Interviewer: Which surface of the target does this nanobody cover?

Designer: Mainly a set of strands rich in valine and leucine, with the neighbouring helix and loops. The target is a bacterial HicA family toxin from a type II toxin-antitoxin system.

Interviewer: The target sequence is: MRRRHQRTLERMRAVPTPADIRWAEIASLLNALGVVLVERAGSRVQLVKGSDSIVVHKPHPSPETRRETVRDILRFIERIEG

The starting nanobody, numbered sequentially along its chain, is: EVQLVESGGGLVRAGGSLRLSCAASLRNISSRNLTLGWFRQDPGKEREFVAAIFRSTDGTSYPDSVKGRFTISKDNARNAVYLQMNNLKPEDTAVYYCAVWRFDISEGRFIYYWGQGTQVTVSS

Computed backbone of the complex, before any changes:
Amino acid sequence: MRRRHQRTLERMRAVPTPADIRWAEIASLLNALGVVLVERAGSRVQLVKGSDSIVVHKPHPSPETRRETVRDILRFIERIEG
Amino acid sequence: EVQLVESGGGLVRAGGSLRLSCAASLRNISSRNLTLGWFRQDPGKEREFVAAIFRSTDGTSYPDSVKGRFTISKDNARNAVYLQMNNLKPEDTAVYYCAVWRFDISEGRFIYYWGQGTQVTVSS
């Protein structure tokens, strides 16, 4: 929908997975997709949409998201979008 | 200033119902991208997410543990949030907290506002 969020999604889909996607960009995209973000202890974040839920670690102290986390979130997005 | 006040907690038998209310004062807070909701907590444990509703879209989300039994709703004109809890079970016993939150993109962090909590006790 919004150009900024579409660009973030395209970057998440890139091969190889980029190492420089900032957590704030992914969080903004998730919010736009109707995903509830719930902060948990230990720098964990629970992502919830309907009955689907995963827990990921947000980056700390660096703002960039680990490739493994990017791939986990992308799989979640693809599951909720059908 | 943000102030959240919960009410409606109490003692109820298993299988019963309660309706929690949260009166919110959201002065000086952008209303865009706010999530309103409920958490619950047993002593010594992490707060557990129970229900959320987006302020802007009315979209709702629940974990499996309460789905089909709990319903969140809101009244934007009154800045109020409600949780209807049906078919209550002893494991629903907890302090229930009203919450309003967002992810602040410019700060790169979550911002939460919490109520003081209301006790819900479900007896066998």

How do they meet?

Designer: Every structure here is modelled, and every verdict on binding is a prediction, not a measurement. In the binder's CDR3, Trp101 and Tyr112 hydrogen-bond to the backbone of target Leu37 and Glu39, respectively. Binder Phe110 rests on the strands, while Phe103 and Ile105 meet the helix. In CDR2, Ala52 and Phe54 cover target Val36. From the framework, Phe39 and Phe49 touch target Val38, and Glu46 forms salt bridges with target Arg40 and Arg44.

Interviewer: The first step changes binder Phe54 to Tyr. What happens?

Designer: It ranks lower than the start. Phenylalanine lies against target Gly34, Val35 and Val36, whereas the tyrosine variant has no reliable pose. The added hydroxyl may be hard to accommodate on this nonpolar patch. Phe54 stays.

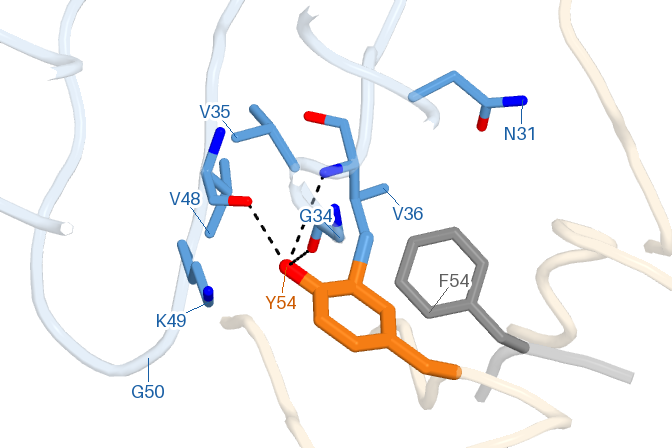
Binder Phe54 to Tyr near target Gly34, Val35 and Val36, with the old side chain gray, the new one orange and target residues blue. The close-ups each come from a single predicted structure, whose polar contacts are dashed; the discussion ignores those that don't recur across predictions.

Interviewer: What about Ala52 to Met with Phe54 to Ile?

Designer: Predicted binding is far weaker. Both original residues touch target Val36, and the variant cannot be placed with confidence. Methionine may crowd the space alanine fills, but either mutation could be responsible.

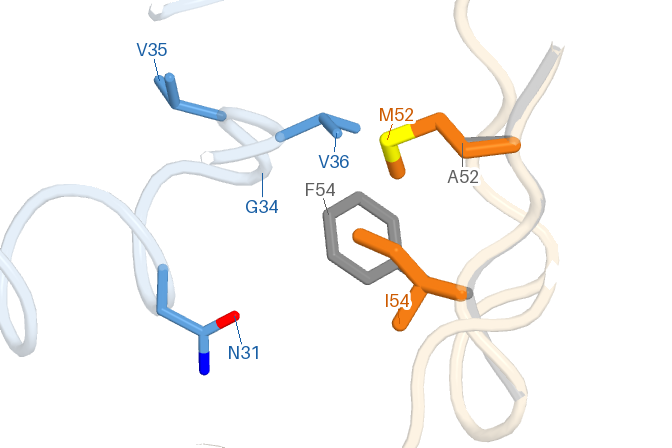
Binder Ala52 to Met and Phe54 to Ile, laid onto the earlier pose near target Gly34, Val35 and Val36.

Interviewer: And Ala52 to Gly with Tyr112 to Phe?

Designer: That pair ranks far lower than the start, with no dependable pose. Glycine removes the methyl group that meets target Val36, and phenylalanine removes a hydroxyl that may supply the bond to target Glu39. Either loss could matter.

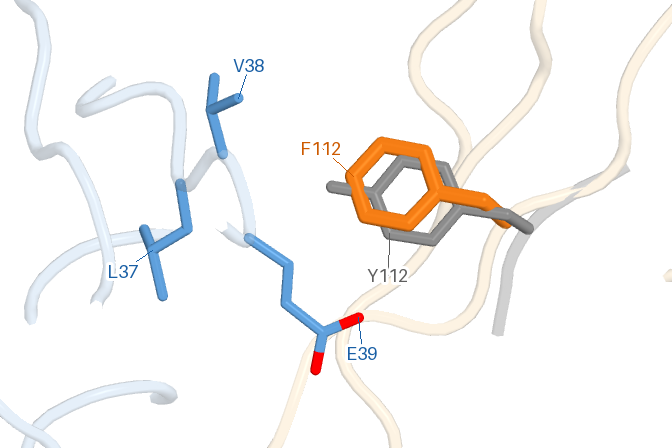
Binder Tyr112 to Phe, laid onto the earlier pose near target Leu37, Val38 and Glu39.

Interviewer: How does Thr35 to Ile with Arg55 to Tyr fare?

Designer: It is a far better predicted binder and becomes the best design so far. In CDR1, Thr35 only grazes target Val36, while isoleucine settles against it, plausibly a better hydrophobic match. Neither residue at binder position 55 makes a lasting contact. Elsewhere, binder Tyr62 gains a backbone-to-backbone hydrogen bond with target Gly50, binder Lys67 bonds to target Ser51, and binder Phe103 reaches target Leu37. The credit belongs to the pair.

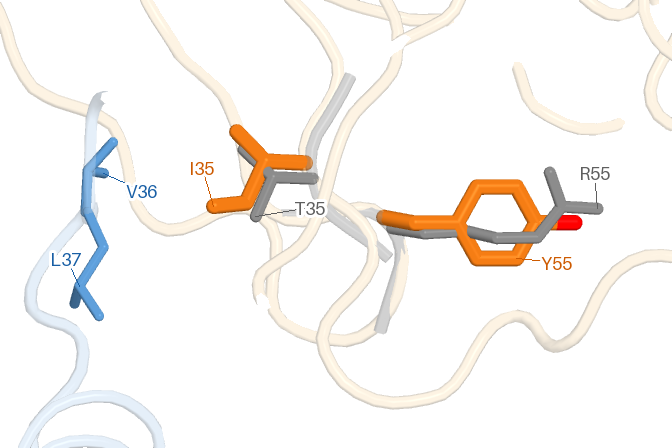
Binder Thr35 to Ile and Arg55 to Tyr, with target Val36 and Leu37.

Interviewer: On that design, what does Phe110 to Trp do?

Designer: It is predicted to be very damaging. Phe110 sits against target Leu37, Val38, Glu39 and Val45, and with tryptophan no convincing pose emerges. The larger ring may not fit there.

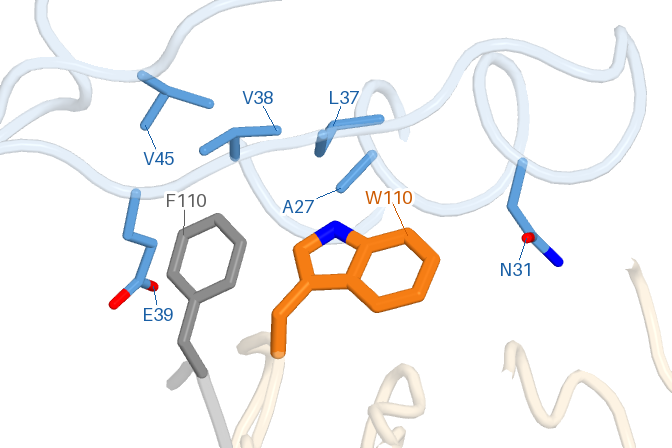
Binder Phe110 to Trp beside target Leu37, Val38, Glu39 and Val45.

Interviewer: Suppose Arg102 to Gln accompanies Phe110 to Trp?

Designer: The variant ranks far below the best design so far, and its placement is uncertain. Binder Arg102 has no stable target contact to lose, and replacing it does not offset the tryptophan.

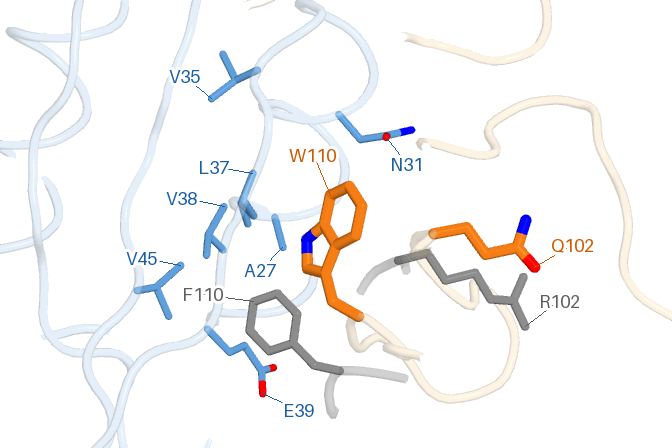
Binder Arg102 to Gln and Phe110 to Trp, with target Leu37, Val38, Glu39 and Val45.

Interviewer: What comes of Ile105 to Met with Gly108 to Asn?

Designer: Predicted binding is stronger, so both are carried forward. Ile105 touches target Ala27 and Ser28 at this stage, and methionine extends along the helix to Ala24. Gly108 brushes target Lys58, while asparagine lightly touches target Trp23 as well. Wider coverage may help, though this step cannot separate the mutations.

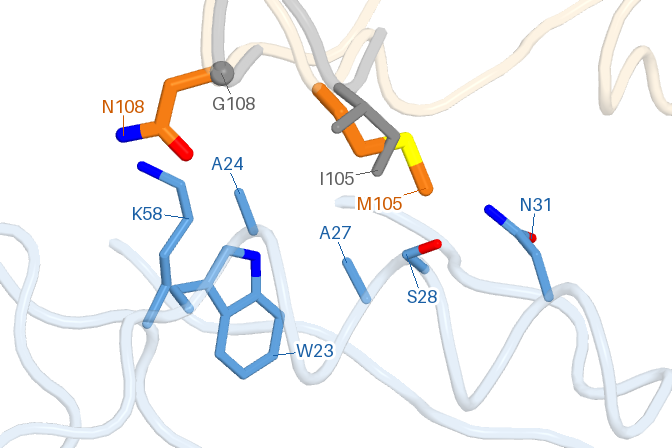
Binder Ile105 to Met and Gly108 to Asn near target Trp23, Ala24, Ala27, Ser28 and Lys58.

Interviewer: With those in place, how does Phe110 to Trp rank?

Designer: Far lower. Phenylalanine's fit against the target strands gives way to an uncertain pose, so the altered loop apparently makes tryptophan no easier to accommodate.

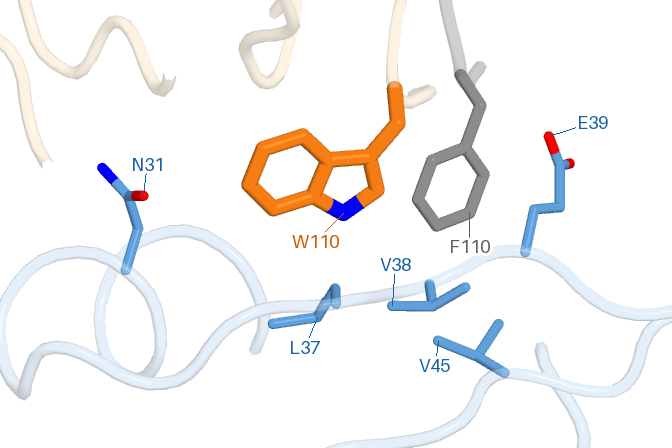
Binder Phe110 to Trp with target Asn31, Leu37, Val38, Glu39 and Val45.

Interviewer: The next step pairs Ile35 to Phe with Tyr112 to Met. What is the result?

Designer: A poorer predicted binder. Phe35 still meets target Val36, but Met112 loses the hydrogen bond to target Glu39 and hardly reaches that residue. Binder Ser61 also leaves target Val48, and binder Tyr62 loses its bond to target Gly50. These losses may explain the drop, though neither mutation is isolated.

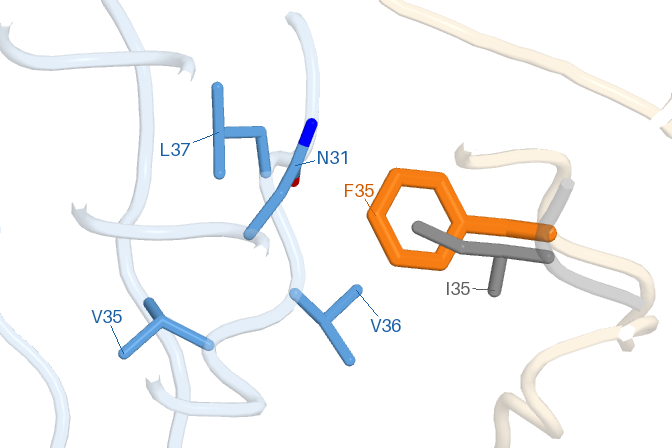
Binder Ile35 to Phe near target Val35, Val36 and Leu37.

Interviewer: And Phe103 to Met?

Designer: It is predicted to bind more weakly. The ring spans target Trp23, Ala27, Leu37 and Lys58, whereas methionine keeps only Leu37 and Lys58. Binder Asn108 gains hydrogen bonds to target Trp23 and Lys58, but they seem not to replace aromatic packing against the helix.

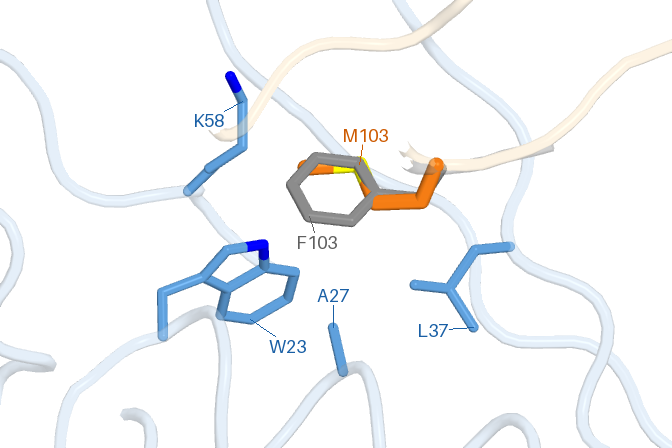
Binder Phe103 to Met among target Trp23, Ala27, Leu37 and Lys58.

Interviewer: What does Phe54 to Pro do?

Designer: It is predicted to be tolerated, ranking about the same, and is not carried forward. Proline gives up the ring's contacts with target Gly34, Val35 and Val36. That suggests they are dispensable here, or that proline's rigidity compensates. The contacts alone do not explain it.

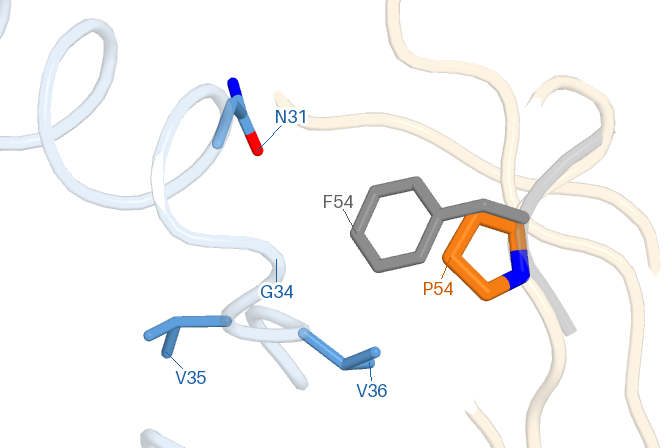
Binder Phe54 to Pro near target Gly34, Val35 and Val36.

Interviewer: How about Phe54 to Thr with Phe110 to Met?

Designer: Predicted binding is much weaker, with no trustworthy pose. Both rings normally lie along the target stretch from Gly34 to Glu39. Since position 54 accepts proline, I suspect the flexible methionine at 110, but threonine could contribute.

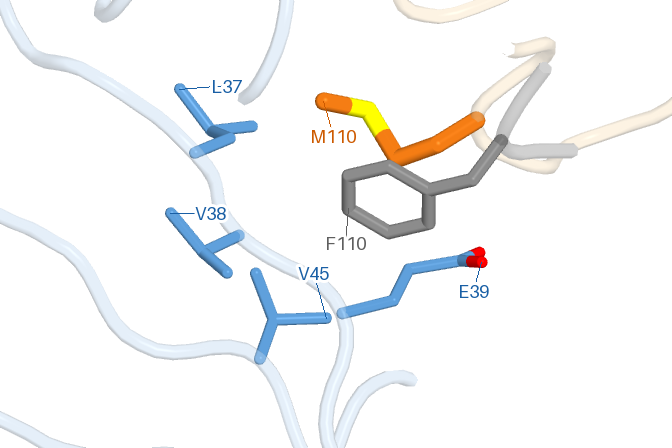
Binder Phe110 to Met beside target Leu37, Val38, Glu39 and Val45.

Interviewer: And Phe54 to Leu with Phe103 to Leu?

Designer: That is a far poorer predicted binder. Leu54 retains only target Gly34, Leu103 retains only target Trp23, and binder Met105 leaves target Ser28. Binder Ser61 picks up target Val36, and binder Asn108 bonds to target Trp23 and Lys58, yet the lost hydrophobic packing appears to outweigh those gains.

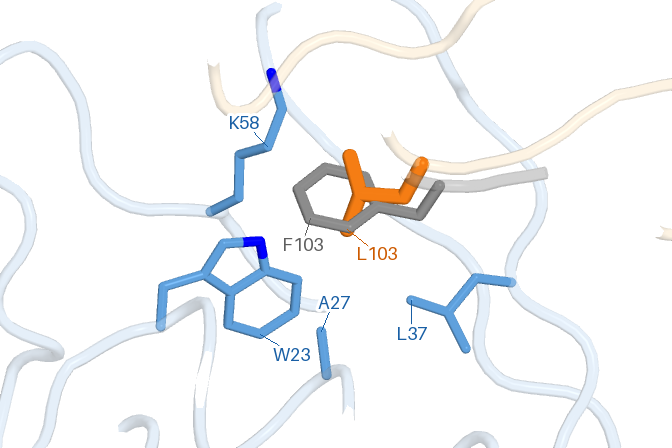
Binder Phe103 to Leu among target Trp23, Ala27, Leu37 and Lys58.

Interviewer: What follows from Phe103 to Trp with Phe110 to Trp?

Designer: The design ranks far lower and has no reliable placement. Both phenylalanines touch target Leu37, so enlarging them may crowd that area. Trp110 is already predicted to be very damaging alone, which leaves the effect of Trp103 unknown.

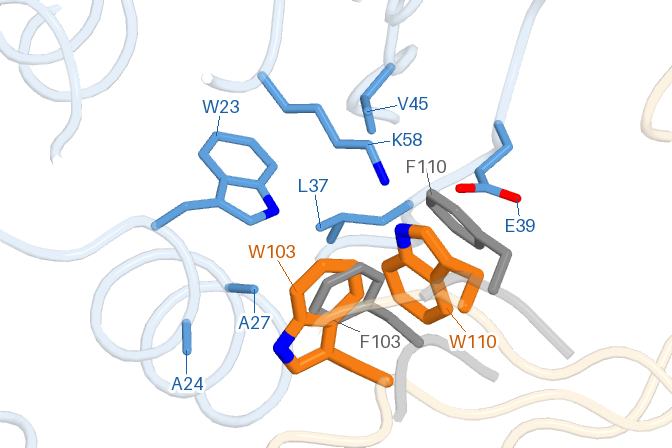
Binder Phe103 to Trp and Phe110 to Trp, with target Trp23, Ala27, Leu37 and Val45.

Interviewer: What about Met105 to Leu?

Designer: It is predicted to bind more tightly and becomes the best design so far. Leucine keeps target Ala27 and Ser28 but gives up Ala24, so added contact is not the explanation. Perhaps a less flexible side chain costs less to hold against the helix.

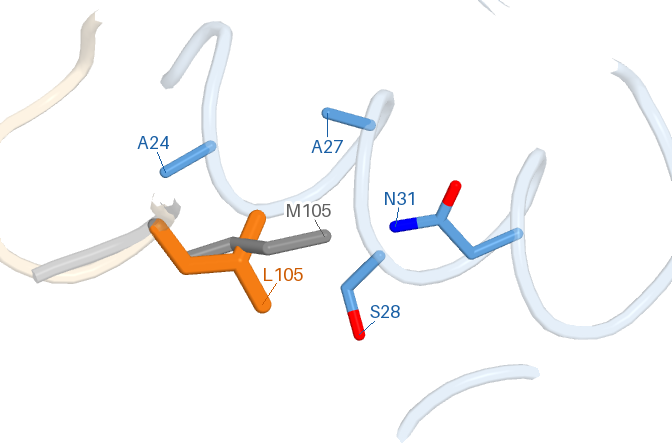
Binder Met105 to Leu beside target Ala24, Ala27 and Ser28.

Interviewer: How does Phe110 to Trp fare alongside Leu105?

Designer: Predicted binding is far weaker. Here tryptophan reaches the same target residues as phenylalanine, but binder Phe103 loses target Ala27 and Leu37. The bulkier ring may be displacing its neighbour.

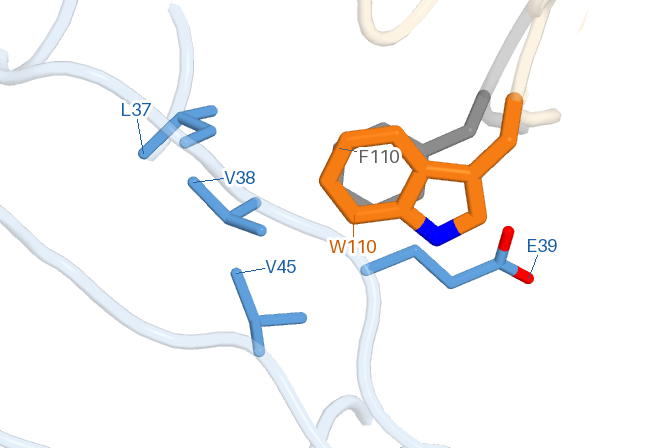
Binder Phe110 to Trp near target Leu37, Val38, Glu39 and Val45.

Interviewer: And Trp101 to Leu?

Designer: That mutation is predicted to be highly damaging. Tryptophan's ring nitrogen can donate the hydrogen bond to the backbone of target Leu37. Leucine's side chain has no donor, and the variant's pose is unresolved. Both the bond and the ring's bulk may matter.

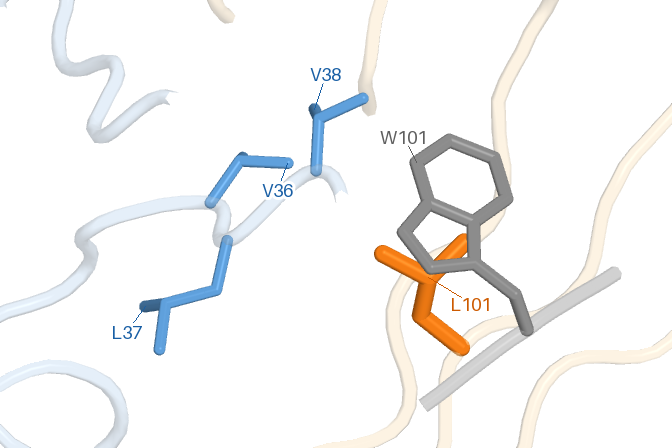
Binder Trp101 to Leu near target Val36, Leu37 and Val38.

Interviewer: What happens with Arg32 to Glu and Phe110 to Trp?

Designer: They rank far below the best design so far. Binder position 32, in CDR1, makes no persistent contact with either charge. Trp110 keeps the strand contacts, but binder Phe103 again loses target Ala27 and Leu37, consistent with crowding.

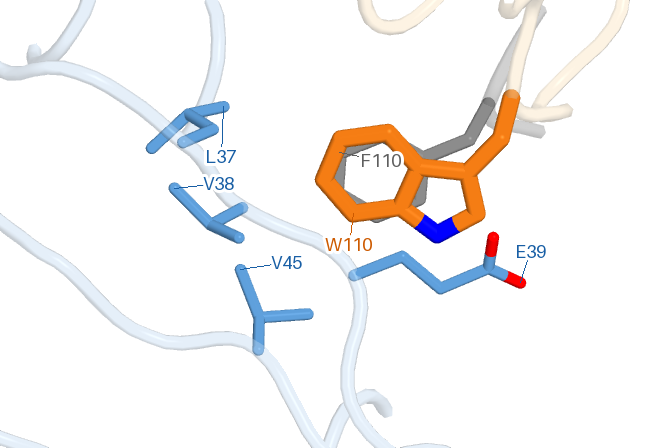
Binder Phe110 to Trp with target Leu37, Val38, Glu39 and Val45.

Interviewer: Which design is best overall?

Designer: The one carrying Thr35 to Ile, Arg55 to Tyr, Ile105 to Leu and Gly108 to Asn. It ranks far higher than the start and has a confidently modelled interface, although the initial salt bridges from binder Glu46 no longer appear.

Its sequence is: EVQLVESGGGLVRAGGSLRLSCAASLRNISSRNLILGWFRQDPGKEREFVAAIFYSTDGTSYPDSVKGRFTISKDNARNAVYLQMNNLKPEDTAVYYCAVWRFDLSENRFIYYWGQGTQVTVSS

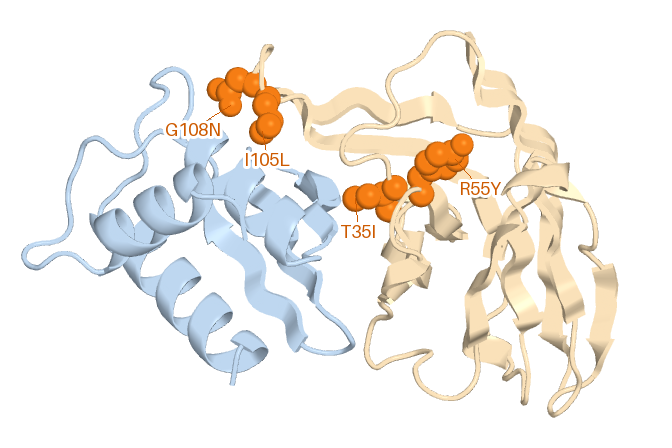
The whole final complex, with the target pale blue, the binder pale orange and side chains that differ from the start as orange spheres.

Interviewer: What does this target want from a binder?

Designer: The predictions favor a closely fitted aromatic CDR3: phenylalanine at 103 to bridge helix and strand, phenylalanine at 110 against the strands, and Trp101 bonding to the target backbone. Tyr112 probably helps similarly, though it changes only in paired mutations.

Around that core, they favor leucine at 105 against the helix and, on paired evidence, isoleucine at 35 and alanine at 52 against target Val36. Binder Tyr62 and Lys67 add hydrogen bonds to the target loop at Gly50 and Ser51. Binder position 54 is less clear, tolerating proline in one design but not tyrosine in another.

The predictions argue most consistently against tryptophan at 110, and also against replacing the CDR3 rings at this interface with methionine or leucine.